Residue replacements in a minibinder against a bacterial HTH gntR-type domain-containing protein

The target was a bacterial HTH gntR-type domain-containing protein.

Target sequence: MHSIPSSVAQALQQRILSGEYPSGSRLPPQRELAESLGVSRASLREALTVLETLGLVDILPSRGVVVRGQKFGAEGASAERMHRPFATPALGTLSPRQLIELRLVLEPGWTALAAARMHAAGLRHLQWLQQQLAHALERNDLLSAAEADLHFHLLLAQLSGNPGLMAMAGQLEHAIGHSLRLPFARNGADDHPAHEHDAIVQAIAAGDVAASAEAMRAHLLSAARRSGIDLTAPPATPEPMQHEPASFRLASIS

Starting binder sequence: MDFIEFQDNFDWGSDDNEKKKRILMKAVKEFKKRKEKVEGGSERSELLSRQINRLQFYLQQLYLQ

This is the structural model for those sequences.
Amino acid sequence: MHSIPSSVAQALQQRILSGEYPSGSRLPPQRELAESLGVSRASLREALTVLETLGLVDILPSRGVVVRGQKFGAEGASAERMHRPFATPALGTLSPRQLIELRLVLEPGWTALAAARMHAAGLRHLQWLQQQLAHALERNDLLSAAEADLHFHLLLAQLSGNPGLMAMAGQLEHAIGHSLRLPFARNGADDHPAHEHDAIVQAIAAGDVAASAEAMRAHLLSAARRSGIDLTAPPATPEPMQHEPASFRLASIS
Amino acid sequence: MDFIEFQDNFDWGSDDNEKKKRILMKAVKEFKKRKEKVEGGSERSELLSRQINRLQFYLQQLYLQ
Repeated sequence: MHSIPSSVAQALQQRILSGEYPSGSRLPPQRELAESLGVSRASLREALTVLETLGLVDILPSRGVVVRGQKFGAEGASAERMHRPFATPALGTLSPRQLIELRLVLEPGWTALAAARMHAAGLRHLQWLQQQLAHALERNDLLSAAEADLHFHLLLAQLSGNPGLMAMAGQLEHAIGHSLRLPFARNGADDHPAHEHDAIVQAIAAGDVAASAEAMRAHLLSAARRSGIDLTAPPATPEPMQHEPASFRLASIS
Repeated sequence: MDFIEFQDNFDWGSDDNEKKKRILMKAVKEFKKRKEKVEGGSERSELLSRQINRLQFYLQQLYLQ
């Protein structure tokens, strides 16, 4: 990758992430865009290919270059797949409270398995994701922070080495991604999620299986509290999830 | 090389971000080719989509640095 197309791609990525080109919108015609960026059309085409590879745009013969929506949860999945009798019956419709309860049952356990089975590459991968979470929070990039958080939790399921837990984490990915798109009211942001992830990584690096599970449990309880979920109250009667537009704020980062 | 093997062989700790970008770019293209060969809407197609999304997220973070 030459530095000019890479620099153009980075500039356009930042414009997309800042909202200058909203999700679903078309970029200006390539001639105009190349002129405004002070680059050749060839350099712009190369940069747009990079953006397509990054998953930020779609290059469509009939519609031009369209900014892609963020890919969390089931937006790319068929609704028919959600009706499979055993594999996915309610995960896409869980309330935020039900999702936290499910995660409290599963994630401390698969974190313990991952800790017991940890290897150097897996640990470096977890550390890298924790760094990306911290970096995203520092630049107030809450979407990247939510994705780094999601991938951290799913990587632990993968590192558990149990194919059943990996399959369950895949279903959970749809539910977690959906929850992260729901707006939540928040009082003042803090950096507790990054510190809590670091505590999990440190316990794993120390080889302390029990501490690893407890650090994950403590993290999930803190995430519930940050989301305003009172786990000591009786659960409400379950009903189908309905999603309404609301003032957008990024979901609590777990 | 499957996705898990790719992740295990990837040098997450390297400071050579340009090398990381090149490797991840190739991986995205390879996994997109694999997805083209499977039936849309199948469980394998959806797994490949999730794997591609993860690789794309990794690339996006490197380009922001």

Binding was never measured, and every structure and effect described here came from a structure prediction model.

Round 1. With K29E included, the binder was predicted to track the template (the best design so far, here the starting sequence) closely. K29, in binder helix 2, had only grazed target T53, whereas glutamate formed a hydrogen bond to it. A carboxylate is a natural partner for a threonine hydroxyl, but such a bond may gain little when it has to compete with water. The replacement was not kept.

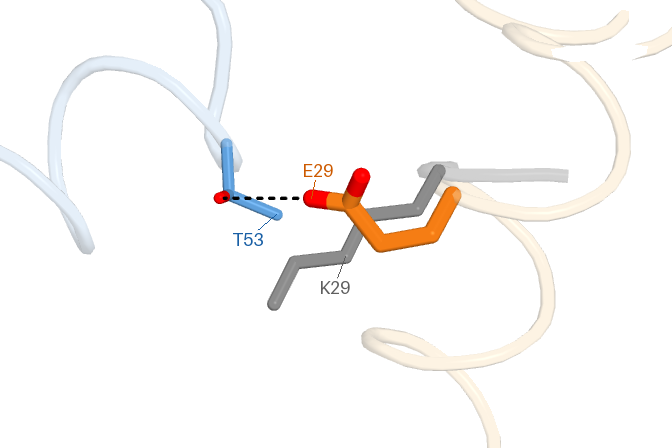
K29E beside target T53, with the old side chain in gray, the new one in orange and target residues in blue. The close-ups each come from a single predicted structure, whose polar contacts are dashed; some don't hold up in repeat predictions, and the text doesn't count them.

Round 2. W12Q was tried, and modelled binding dropped sharply. W12, in the loop after binder helix 1, had rested against target R124, H125 and W128, where its broad indole ring suited the flat aromatic and guanidinium groups. The glutamine variant could not be placed on the target with confidence, which suggested that a smaller, polar side chain was a poor substitute for that ring. W12 was retained.

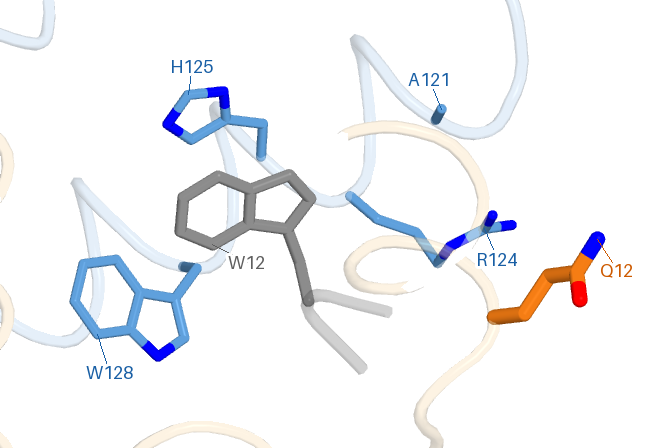
W12Q laid onto the template's pose, with target A121, R124, H125 and W128.

Round 3. Were the binder to take on W12F, the predicted result would be a large loss of binding. Phenylalanine preserved an aromatic ring at the position facing target R124, H125 and W128, yet this variant also lacked a reliable bound structure. Together with round 2, this implied that aromatic character alone was insufficient and that the size or shape of tryptophan mattered. The template was unchanged.

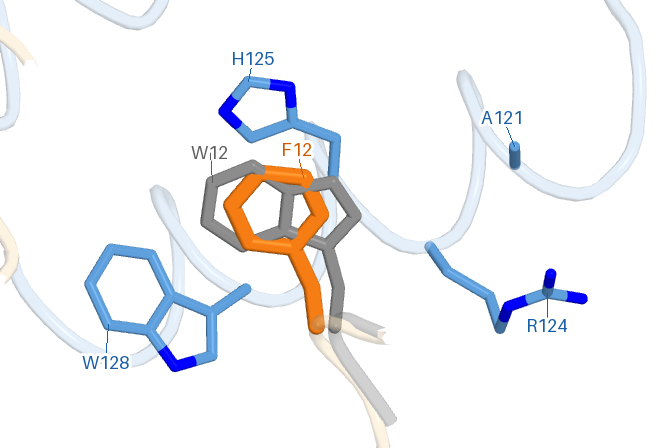
W12F superposed on the template's pose, near target A121, R124, H125 and W128.

Round 4. R54M and Y63W, made together in binder helix 3, were expected to weaken binding. R54 had lain against target H151. Y63 had contacted target S6, V50 and L54, with a backbone hydrogen bond to Q10. Methionine removed a positive charge and tryptophan added bulk, but the variant's position on the target was uncertain, and neither replacement could be singled out as the cause. Both were discarded.

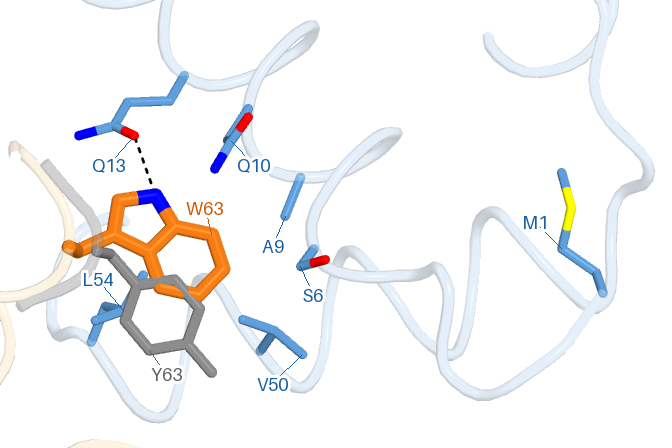
Y63W among target residues including S6, Q10, V50 and L54.

Round 5. The binder bearing M25F was predicted to engage the target about as tightly as the template did. Methionine, in binder helix 2, had packed against target V50 and T53, and phenylalanine met the same residues. This largely nonpolar patch appeared to accept either a flexible or an aromatic hydrophobic side chain, with no evident benefit from the ring. M25 stayed.

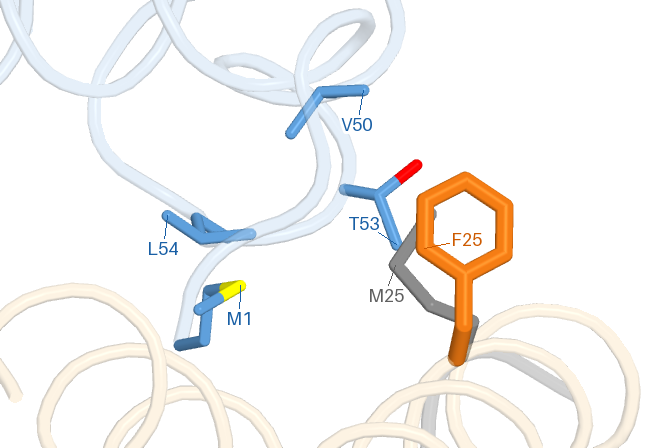
M25F with target M1, V50, T53 and L54.

Round 6. With Q7N in place, the binder was predicted to underperform the template by a wide margin. Q7, in binder helix 1, had leaned on target H125 and formed a hydrogen bond to Q158. Asparagine carries the same amide on a chain one carbon shorter, which may have put the group in an unsuitable place. No dependable complex was obtained to check that explanation, and the replacement was dropped.

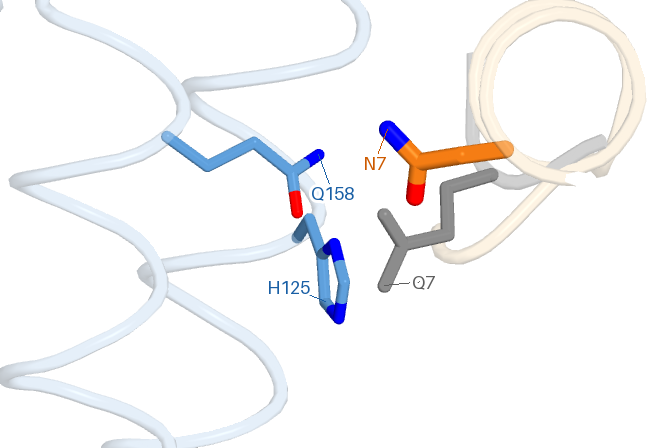
Q7N overlaid on the template's pose, beside target H125 and Q158.

Round 7. F57D was tried, and computed binding fell steeply. F57, in binder helix 3, had nestled against target E147, A148 and H151, and the aspartate variant had no well-defined binding mode. The likely reason was twofold: the packing surface of the ring was lost, and a negative charge was introduced close to the acidic E147. F57 was retained.

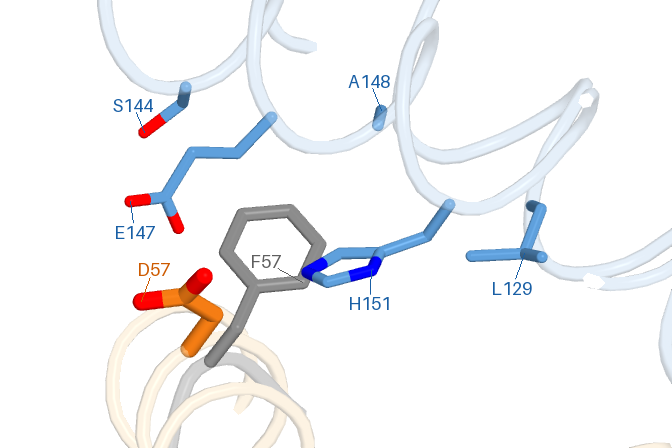
F57D placed on the template's pose, with target L129, S144, E147, A148 and H151.

Round 8. Adopting Q7Y and Q60E together would, by prediction, cause a large loss of binding. Tyrosine put a bulky ring where Q7 had met target H125 and Q158. Q60, in binder helix 3, had packed against target L54 and L56, with hydrogen bonds to the L54 backbone and, through its own backbone, to Q13. Glutamate lacks the amide's hydrogen bond donor and would bring a charge next to those leucines. Either replacement could have been responsible, and the variant was not confidently docked. Neither was kept.

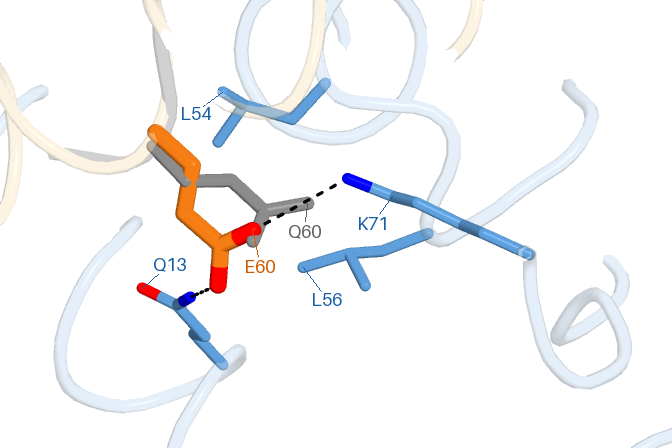
Q60E with target Q13, L54, L56 and K71.

Round 9. The pair V28P and F57E was expected to weaken binding severely. V28 had packed against target T53 from within binder helix 2, where proline could disrupt the helical hydrogen bonding. Glutamate at position 57 again exchanged the ring for an acid near target E147. No trustworthy complex emerged. The result agreed with round 7, although the shares of the two replacements could not be separated, and both were rejected.

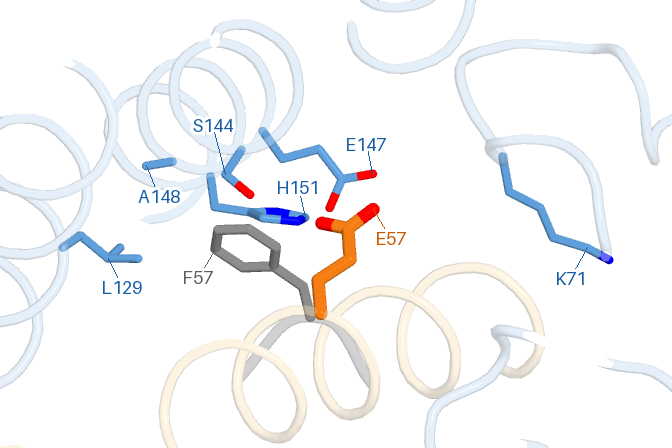
F57E laid onto the template's pose, near target residues including S144, E147, A148 and H151.

Round 10. The binder bearing Y63L engaged the target about as tightly as the template did, according to the model. Leucine still touched target S6 and Q10 and reached A9, but gave up the contacts with V50 and L54 and the backbone hydrogen bond to Q10. Elsewhere, binder E18 gained hydrogen bonds and packing with target S3, while binder Q60 lost its hydrogen bonds and binder N53 moved off target K71. These gains and losses may have balanced, and an aromatic ring did not seem essential at position 63. The template kept Y63.

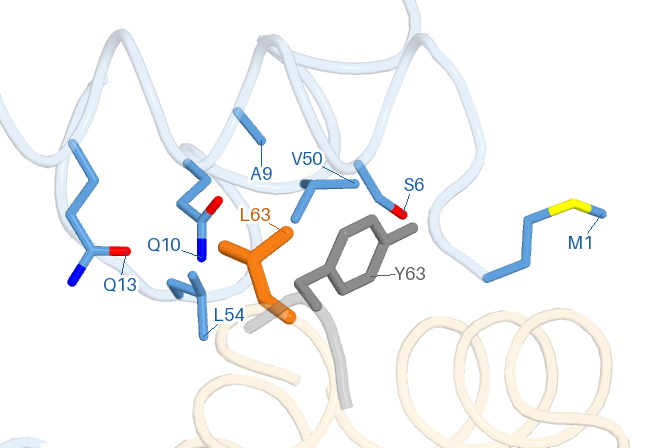
Y63L with target residues including S6, A9, Q10, V50 and L54.

Round 11. With D8H and K20R included, the binder was predicted to stay level with the template. D8, in binder helix 1, had formed a hydrogen bond to target H119, whereas histidine packed against H119 and A121. In binder helix 2, arginine merely brushed target W128, as lysine had. The aspartate's hydrogen bond thus appeared replaceable, at least in this pairing. Neither replacement was carried forward.

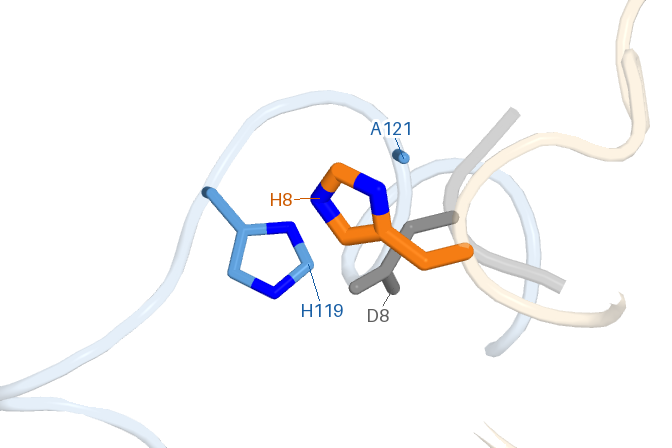
D8H beside target H119 and A121.

Round 12. D8A was tried, and predicted binding rose. Alanine gave up the hydrogen bond to target H119 and made only faint contact with A121. Elsewhere, binder E18 gained a hydrogen bond to target H2, and binder N53 lost its packing on target K71. The contacts at position 8 did not explain the gain. Alanine favors a helix more than aspartate or histidine does, so it may have steadied binder helix 1. This design became the template.

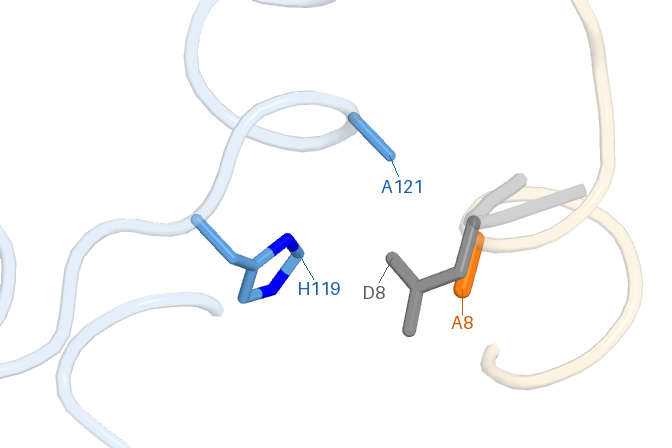
D8A beside target H119 and A121.

Round 13. Were the new template to take on Q7S and G41N, the modelled result would be an improvement in binding. Serine only skimmed target H125 and Q158, losing the glutamine's hydrogen bond. Position 41, in the loop before binder helix 3, had no lasting target contact as either residue. In helix 3, however, binder R54 gained a hydrogen bond to target Q158 and lost a salt bridge with E173. Binder Y58 gained packing on target H125 and L129, while binder Q61 lost its packing on W128.

The small serine may have left room for R54 and Y58 in a way that asparagine and tyrosine did not, though those were tested before D8A was present. The hydrogen bond from Q7 was evidently dispensable here, but the gain could not be assigned to either replacement alone. Both were carried forward with D8A.

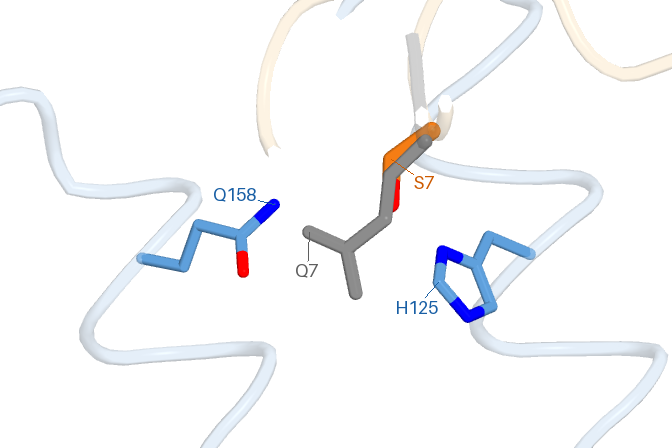
Q7S with target H125 and Q158.

Round 14. F3L was expected to weaken binding. In the template, F3 in binder helix 1 had packed against target Q158, whereas leucine made no persistent contact with the target. Leucine is also hydrophobic, so the loss probably reflected its shorter reach or its lack of a flat face to lay against the glutamine. F3 was retained.

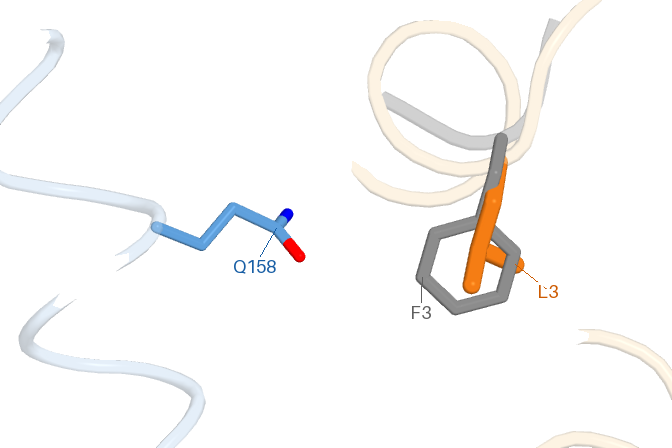
F3L near target Q158.

Round 15. The binder bearing N53M was predicted to engage the target less tightly than the template did. N53, in binder helix 3, had regained its packing on K71 in a target loop, but methionine only glanced against K71 and G73. A compact polar residue may have suited this charged loop better than a longer nonpolar one. The lost contact alone was an incomplete explanation, since it had also lapsed in round 12. N53 was retained.

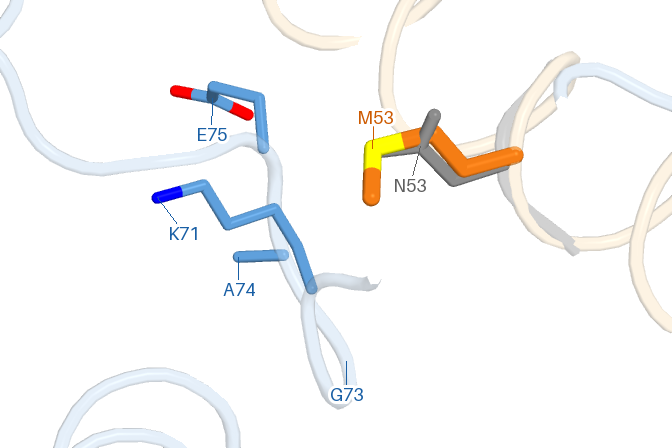
N53M with target K71, G73, A74 and E75.

The best design overall came from round 13. It carried Q7S, D8A and G41N, had a confidently modelled interface, and was predicted to bind far better than the starting design.

Final binder sequence: MDFIEFSANFDWGSDDNEKKKRILMKAVKEFKKRKEKVEGNSERSELLSRQINRLQFYLQQLYLQ

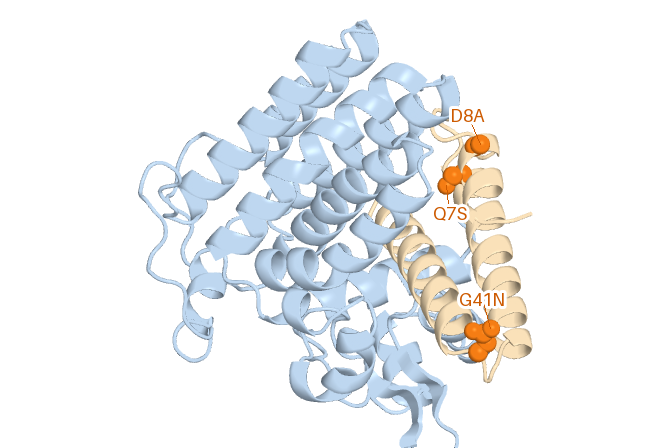
The whole final complex, with the target in pale blue, the binder in pale orange and the side chains that differ from the start as orange spheres.

For this target, the predictions favored tryptophan at binder position 12, against target R124, H125 and W128, and phenylalanine at positions 57, against target E147, A148 and H151, and 3, against target Q158. Binder helix 3 carried most of the remaining interface. Its Y58 lay against target H125, W128 and L129, and its Q56, L59, Q60 and Y63 gathered around target L54. Binder R50 paired with target E173, and binder R54, Q61 and Q65 supplied further hydrogen bonds, although most of these helix 3 positions were never varied alone.

The predictions also favored alanine at binder position 8, serine at 7 when combined with asparagine at 41, and asparagine over methionine at 53. Either hydrophobic residue tested served at 25 and at 63, and an added hydrogen bond at 29 brought no advantage. They argued against smaller side chains at 3 and 12, an acid at 57 and asparagine at 7, and against the pairs R54M with Y63W, Q7Y with Q60E, and V28P with F57E.